# Designing a minibinder for a ribosomal subunit interface protein

Our target is a ribosomal subunit interface protein from Gammaproteobacteria.

Target sequence: MHIEIQSRDQPLDTALRAHIERRLGFALGRFSNRINRVEVTLSNLNGPRGGVDQHCQIRVAAGRLPTLVVEETAAELGAAIDRAVDRCGRNLARQVSRERNFSRDAWPVGDASSI

Starting binder: DEEEEEEEEELREEARLMREFGEEWLEQFKDLVEENGKGNRAAFREYFNEVASFLSSWISDLVEEFGDGSELIEEIEELAEEVLERMLEIAEEQ

The two are predicted to dock like this:
Amino acid sequence: MHIEIQSRDQPLDTALRAHIERRLGFALGRFSNRINRVEVTLSNLNGPRGGVDQHCQIRVAAGRLPTLVVEETAAELGAAIDRAVDRCGRNLARQVSRERNFSRDAWPVGDASSI
Amino acid sequence: DEEEEEEEEELREEARLMREFGEEWLEQFKDLVEENGKGNRAAFREYFNEVASFLSSWISDLVEEFGDGSELIEEIEELAEEVLERMLEIAEEQ
Repeated sequence: MHIEIQSRDQPLDTALRAHIERRLGFALGRFSNRINRVEVTLSNLNGPRGGVDQHCQIRVAAGRLPTLVVEETAAELGAAIDRAVDRCGRNLARQVSRERNFSRDAWPVGDASSI
Repeated sequence: DEEEEEEEEELREEARLMREFGEEWLEQFKDLVEENGKGNRAAFREYFNEVASFLSSWISDLVEEFGDGSELIEEIEELAEEVLERMLEIAEEQ
């Protein structure tokens, strides 16, 4: 899978890039053959402080599935990244599972299935 | 109740997914131990801690969404503990 990491408000150093790629491997690795692209965008929030100011967005394009988007904020950038990556992996796994069940359990045609 | 049955099916699917992640992590950990031998305990601990963190976050989110009172949640917690225990066994083997 192709991973692109963009940091809007601070430099992306080698250690942070390696951390993100390693966490994505734990979360998404079993789906790597299905994943076209993973885009990670890191930024700061500058508004009134509600206790968090680091933001991580992850977008996953996987075959014909709808683009998965996960966003997290936290006081520390590492925490925002870790939560976003973990949720991304679980949400993709759920999408893949629902795709298989939906295909096998054939959706009823039309509204006659109500009742 | 259909809503309760759907909830149970979702939790069983989560358990299946957690087993699949766990098997993948255990295989990767075996490779790590084989490549590095007993001398690289820091790498073993780092990998273990990352898996434990992922599992802890996963369980926390499930408890938030579904509540903590069901037998299925308890089974998922036990599954996560089993994955970590098996990793420790791998680290002790040669």

Every structure and binding effect here is a computed prediction, plausible but unmeasured.

## Helix 2 and the acidic side chains of helix 1

We begin with E50S, which comes out far behind the starting design in the prediction. The binder's Glu50, on helix 2, forms a salt bridge with the target's Arg22 and lies against its Phe26. Serine is short and uncharged, and the mutant cannot be placed reliably on the target, which suggests that these contacts matter. The starting design remains the template, our best design so far and the one we mutate next.

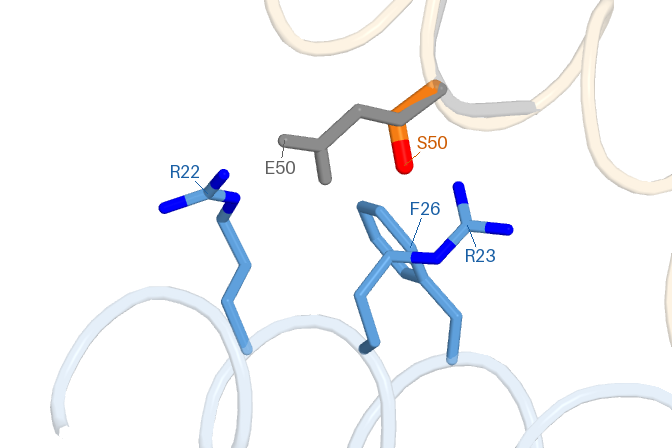
E50S, with the old side chain in gray, the new one in orange and the target's Arg22, Arg23 and Phe26 in blue. In every panel, a dashed line is a polar contact in that particular model; the description keeps to bonds found in a majority of the models.

With E24L/E50A/F54Y, predicted affinity decreases sharply. In the template, Glu24 rests on the target's Arg30, and Phe54 on its Ala27 and Asp86. The mutant has no dependable pose to inspect. Losing the charge at position 50 again is a reasonable suspect, but we cannot separate it from the other mutations.

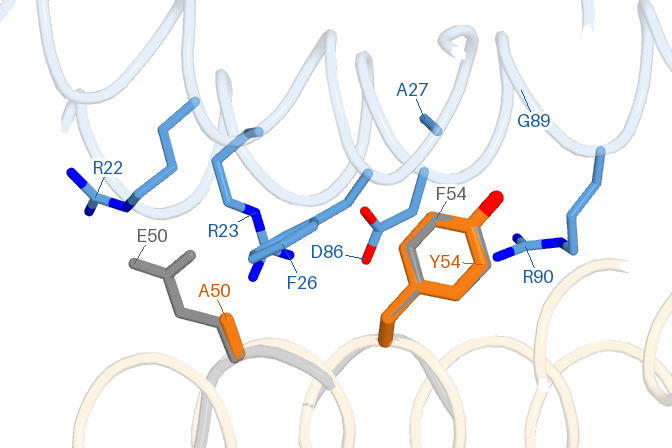
F54Y and E50A beside the target's Arg22, Phe26, Ala27 and Asp86.

E14R/E20Q/E65M is expected to be a much weaker binder. On binder helix 1, Glu14 pairs with the target's Arg94 and Glu20 with its Arg30, while Glu65 on helix 2 has no lasting contact. No convincing complex emerges. Removing acids and adding a positive charge probably suits this arginine-rich surface poorly.

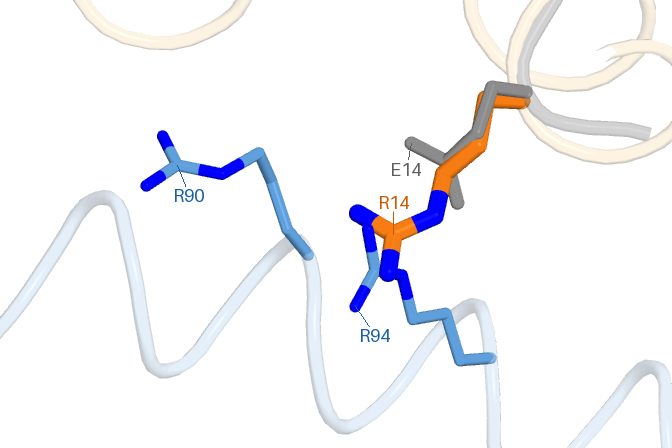
E14R near the target's Arg90 and Arg94.

F21M comes out ahead in the prediction and becomes the template. Methionine sits on helix 1 against the target's Arg30 and Ala93, just as phenylalanine did, so the differences lie elsewhere. The binder's Glu24 takes over from Glu20 in the salt bridge to Arg30, its Phe54 reaches the target's Gly89, and its Glu13 loses a hydrogen bond to the target's Ser97. Perhaps replacing the rigid ring with a flexible chain lets the helices settle better.

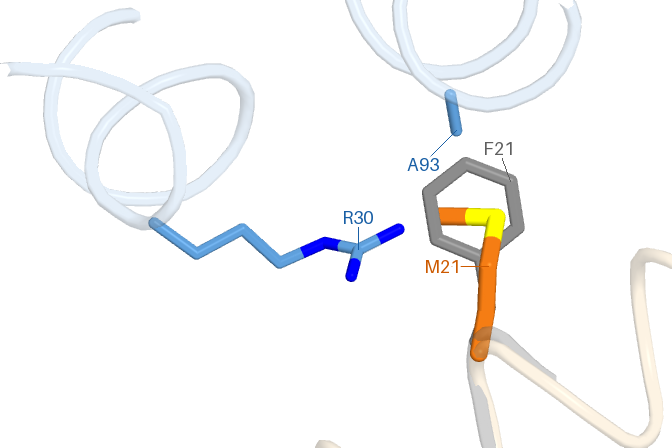
F21M next to the target's Arg30 and Ala93.

## The face of helix 2 and the patch around the target's Phe26

For F44L/E46Q/S57N, computed binding goes up, and we carry all three mutations forward. The binder's Ser57 only brushed the target's Asp86 and Arg90, whereas the longer asparagine donates a hydrogen bond to Asp86. Gln46 trades a salt bridge with the target's Arg22 for a hydrogen bond and packing, and position 44 makes no regular contact in either form. The binder's Glu50 also loses a salt bridge to the target's Arg23. The bond to Asp86 is an appealing explanation, but the credit belongs to the set.

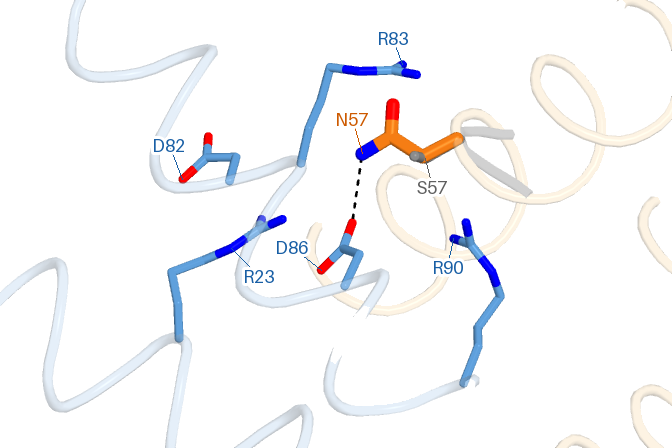
S57N among the target's Arg83, Asp86 and Arg90.

S53I lowers predicted affinity. Serine and isoleucine alike only graze the target's Arg23 and Asp86, and the binder's Gln46 stops packing against the target's Arg22. A greasy, branched side chain seems to find little to use between these charged residues.

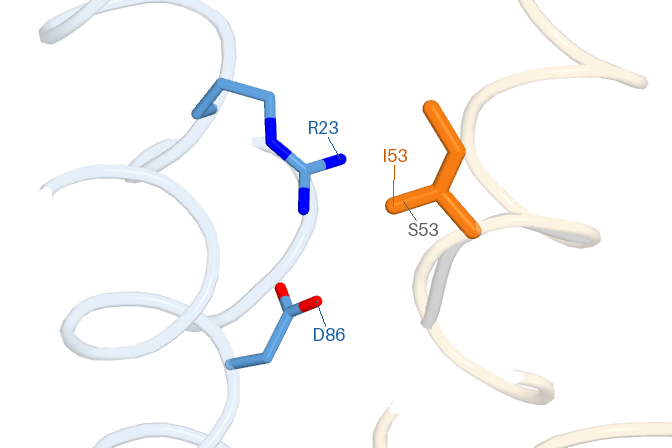
S53I with the target's Arg23 and Asp86.

Now take E24H/N57D/W58Q, which falls far behind in the prediction. In the template, Glu24 pairs with the target's Arg30, Asn57 bonds to its Asp86, and Trp58 lies along its Arg90. The mutant gives no trustworthy pose, but each mutation has a possible cost: histidine gives up the negative charge, aspartate would face another acid, and glutamine lacks the broad ring that stacks well on arginine.

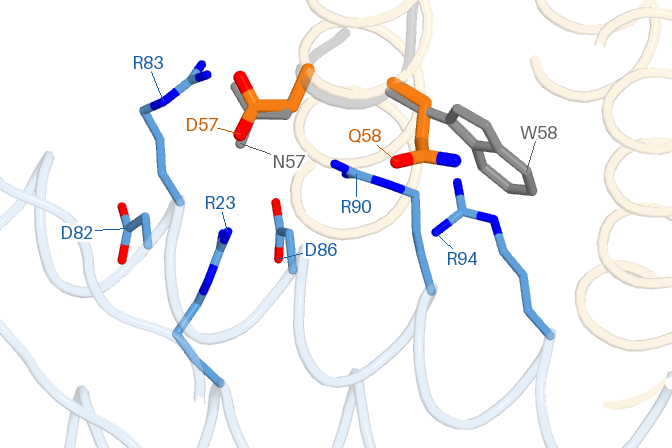
N57D and W58Q near the target's Asp86 and Arg90.

F54N alone sends computed binding steeply down. By now the binder's Phe54 is nestled among the target's Phe26, Ala27, Asp86, Gly89 and Arg90. Small residues such as alanine and glycine leave room on a helix surface for a ring. Asparagine, smaller and polar, presumably cannot fill that space, and the model no longer finds a reliable binding mode.

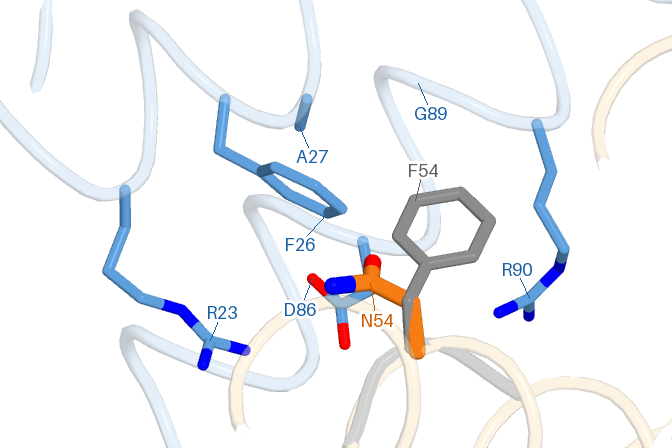
F54N amid the target's Phe26, Ala27, Asp86, Gly89 and Arg90.

W25M leaves predicted affinity about where it was, so the template keeps tryptophan. Both side chains reach from helix 1 to the target's Phe26. Apparently this contact can be made by a nonpolar side chain without a ring.

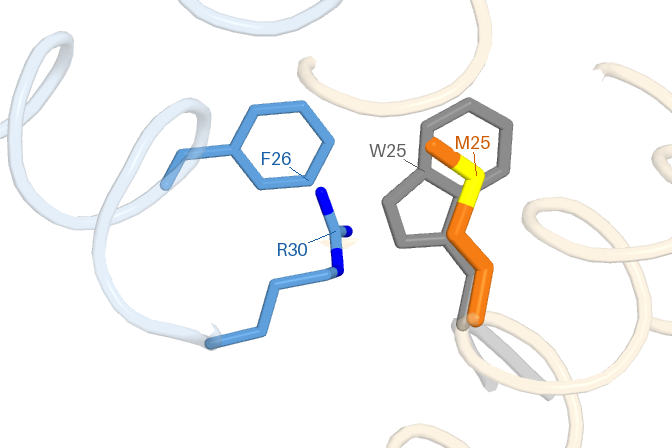
W25M beside the target's Phe26 and Arg30.

The E50D mutant is expected to be a stronger binder, and it is our new template. Aspartate keeps both the salt bridge to the target's Arg22 and the packing on its Phe26, so the contacts alone don't explain the gain. A shorter acid may have less freedom to lose on binding. Set beside the serine mutant, it suggests that this position can be shortened provided the charge stays.

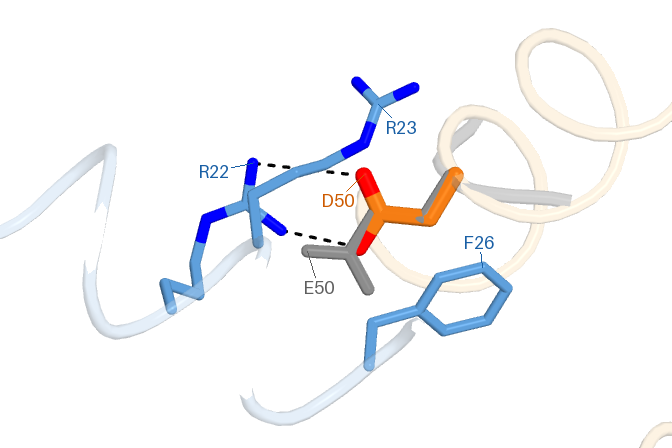
E50D facing the target's Arg22, Arg23 and Phe26.

We return to S53I on this template, and computed binding is essentially unchanged. The binder's Ser53 now hydrogen-bonds to the target's Arg23. Isoleucine gives that up and only skims the target's Arg23, Asp82 and Asp86, but the binder's Asp50 picks up a salt bridge to Arg23, which may compensate. Isoleucine has helped in neither setting, and serine stays.

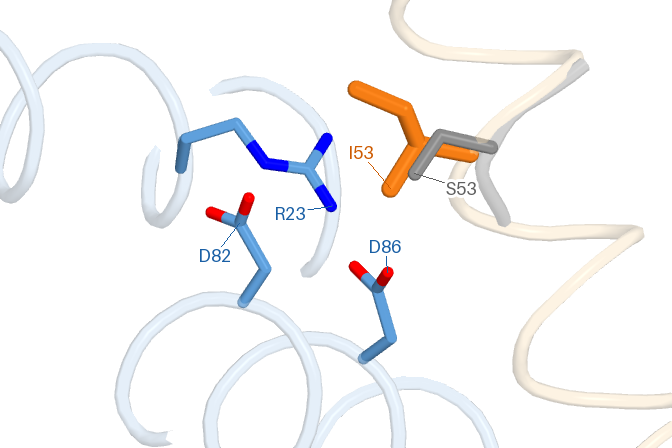
S53I near the target's Arg23, Asp82 and Asp86.

## Away from the contact surface

E74Q comes out level with the template in the prediction and is not kept. The position is on binder helix 3, where neither side chain holds a contact with the target, so this charge seems to matter little.

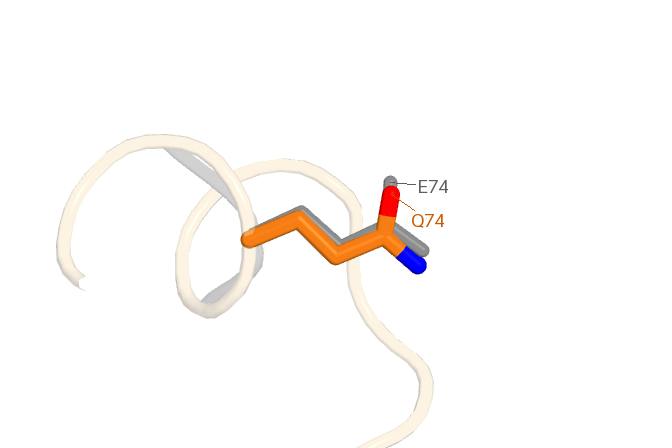
E74Q, with no target residue close enough to draw.

With E6L, predicted affinity holds roughly steady, and glutamate stays. This position, early in helix 1, is also clear of the target. Elsewhere the binder's Met21 packs on the target's Arg30 and its Asp50 pairs with the target's Arg23, a reminder that contacts can appear without a predicted benefit.

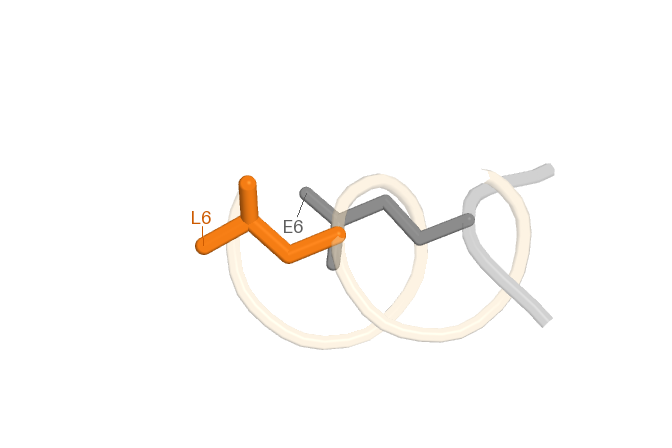
E6L, with no target residue in drawing range.

## Helix 1 and the target's Arg30 and Arg94

L17F/E20M/F54Y is expected to bind far more weakly. The binder's Leu17 lay against the target's Ala93 and Arg94, and phenylalanine moves to Arg94 and Ser97. Met20 forfeits the glutamate's salt bridges to the target's Arg30 and Arg100. Tyr54 hydrogen-bonds to the backbone of the target's Arg90 but no longer packs on that residue or on Gly89, while the binder's Asp61 gains contact with the target's Arg87. The lost charge pairs and altered packing may outweigh these additions. Both mutants containing F54Y fare badly, though neither isolates it.

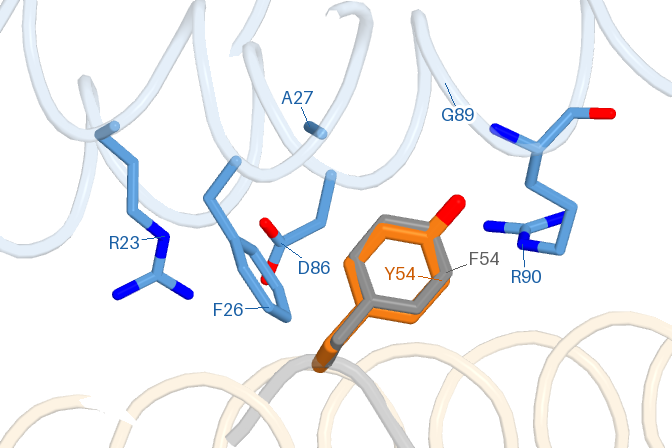
F54Y among the target's Phe26, Ala27, Asp86, Gly89 and Arg90.

For M21E, computed binding barely moves, and we keep methionine. In this template Met21 only lightly touches the target's Arg30 and Ala93. Glutamate forms a salt bridge to Arg30, but the binder's Glu20 and Glu24 both lose theirs. It looks as though the arginine simply changes partners.

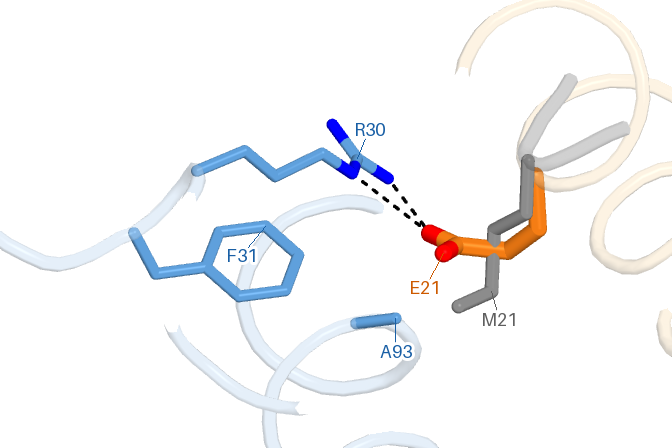
M21E beside the target's Arg30, Phe31 and Ala93.

Predicted affinity decreases greatly with E14R/E24D/Q46L, and the mutant's position on the target becomes uncertain. The binder's Arg14 would face the target's Arg94 in place of an attracting acid. Asp24 has less reach toward the target's Arg30, and Leu46 removes a polar group beside its Arg22. Charge reversal at position 14 has now appeared in two poor mutants, making it a suspect, although it is never tested alone.

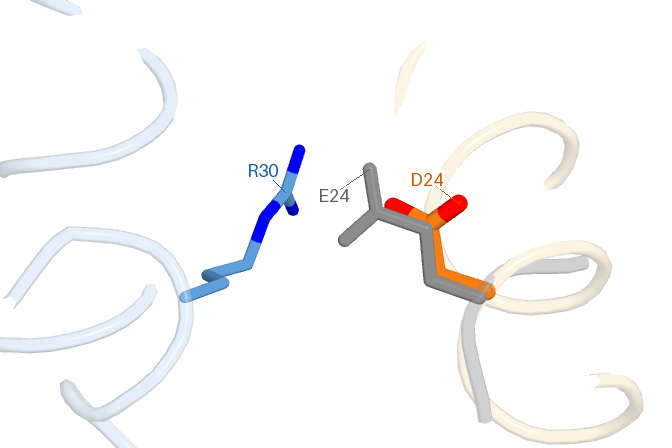
E24D next to the target's Arg30.

E24Y is expected to bind about as well as the template, which we retain. Tyrosine loses the salt bridge to the target's Arg30 but still packs against it. A ring lying on arginine may make up for the missing charge, so an acid at binder position 24 appears dispensable.

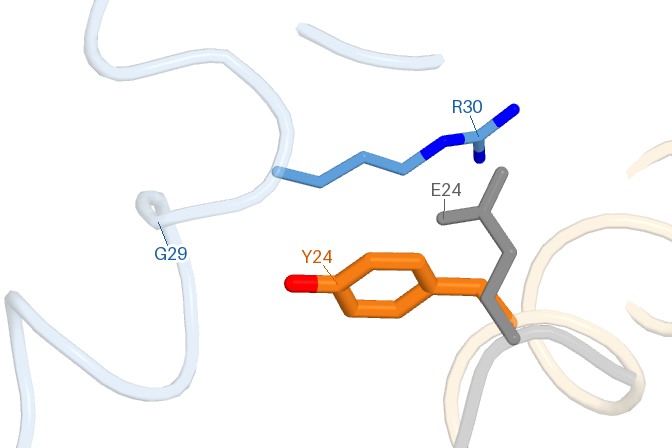
E24Y near the target's Gly29 and Arg30.

R16Y/L17A/V51W comes out far behind in the prediction, and the binder shifts on the target. Arg16 had no stable contact, and tyrosine there just brushes the target's Ser97. Ala17 still touches the target's Ala93 but loses its Arg94. Trp51 meets the target's Phe26, as valine did, with much more bulk. The binder's Glu14 and Glu65 gain salt bridges to the target's Arg90, and Asp61 gains one to its Arg83, yet Phe54 comes away from Arg90. Shrinking one packing residue while enlarging another may unseat the helices in a way that new charge pairs cannot repair.

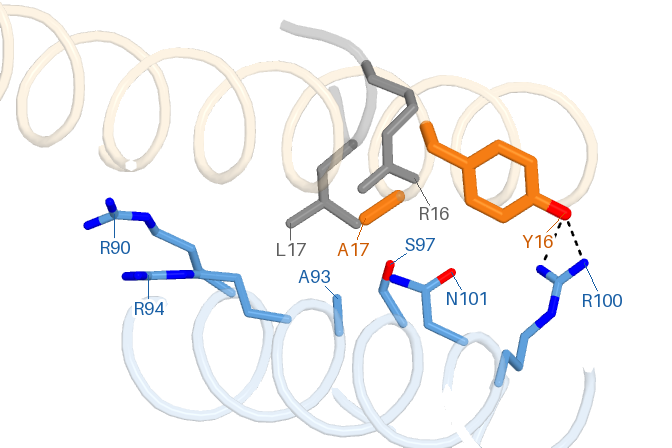
R16Y and L17A facing the target's Ala93, Arg94 and Ser97.

## What this target wants

The best design overall carries F21M/F44L/E46Q/E50D/S57N. It comes out far ahead of the starting binder in the prediction, with a confidently modelled interface.

Final binder: DEEEEEEEEELREEARLMREMGEEWLEQFKDLVEENGKGNRAALRQYFNDVASFLSNWISDLVEEFGDGSELIEEIEELAEEVLERMLEIAEEQ

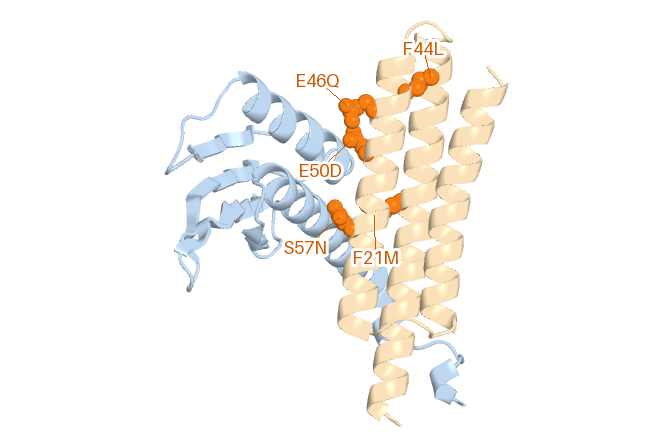
The final complex, with the target in pale blue, the binder in pale orange and the side chains that differ from the start as orange spheres.

The predictions favor a nonpolar center ringed by partners for the target's arginines. The clearest preferences are on binder helix 2: phenylalanine at 54, over the target's Ala27 and Gly89, and an acid at 50, preferably aspartate, for its Arg22. The binder's Trp25, Tyr47 and Val51 surround the target's Phe26, with methionine also tolerated at 25, and its Leu17 covers the target's Ala93 and Arg94.

Around that center, the favored design pairs its Glu14 with the target's Arg94, Glu20 with Arg30 and Arg100, and Trp58 and Asp61 with Arg90. Its small polar residues Ser53 and Asn57 hydrogen-bond to the target's Arg23 and Asp86, and its Gln46 rests on Arg22. Most of these positions were never mutated alone, so their individual worth is less certain. Near the target's Arg30 there is latitude: methionine or glutamate serves at binder position 21, and glutamate or tyrosine at 24.

The predictions argue against removing the charge at binder position 50 or putting a small polar residue at 54, and they offer no reward for isoleucine at 53. More tentatively, they disfavor arginine at 14, an acid at 57 and resizing several packing residues at once. An added salt bridge, by itself, is no promise of higher predicted affinity.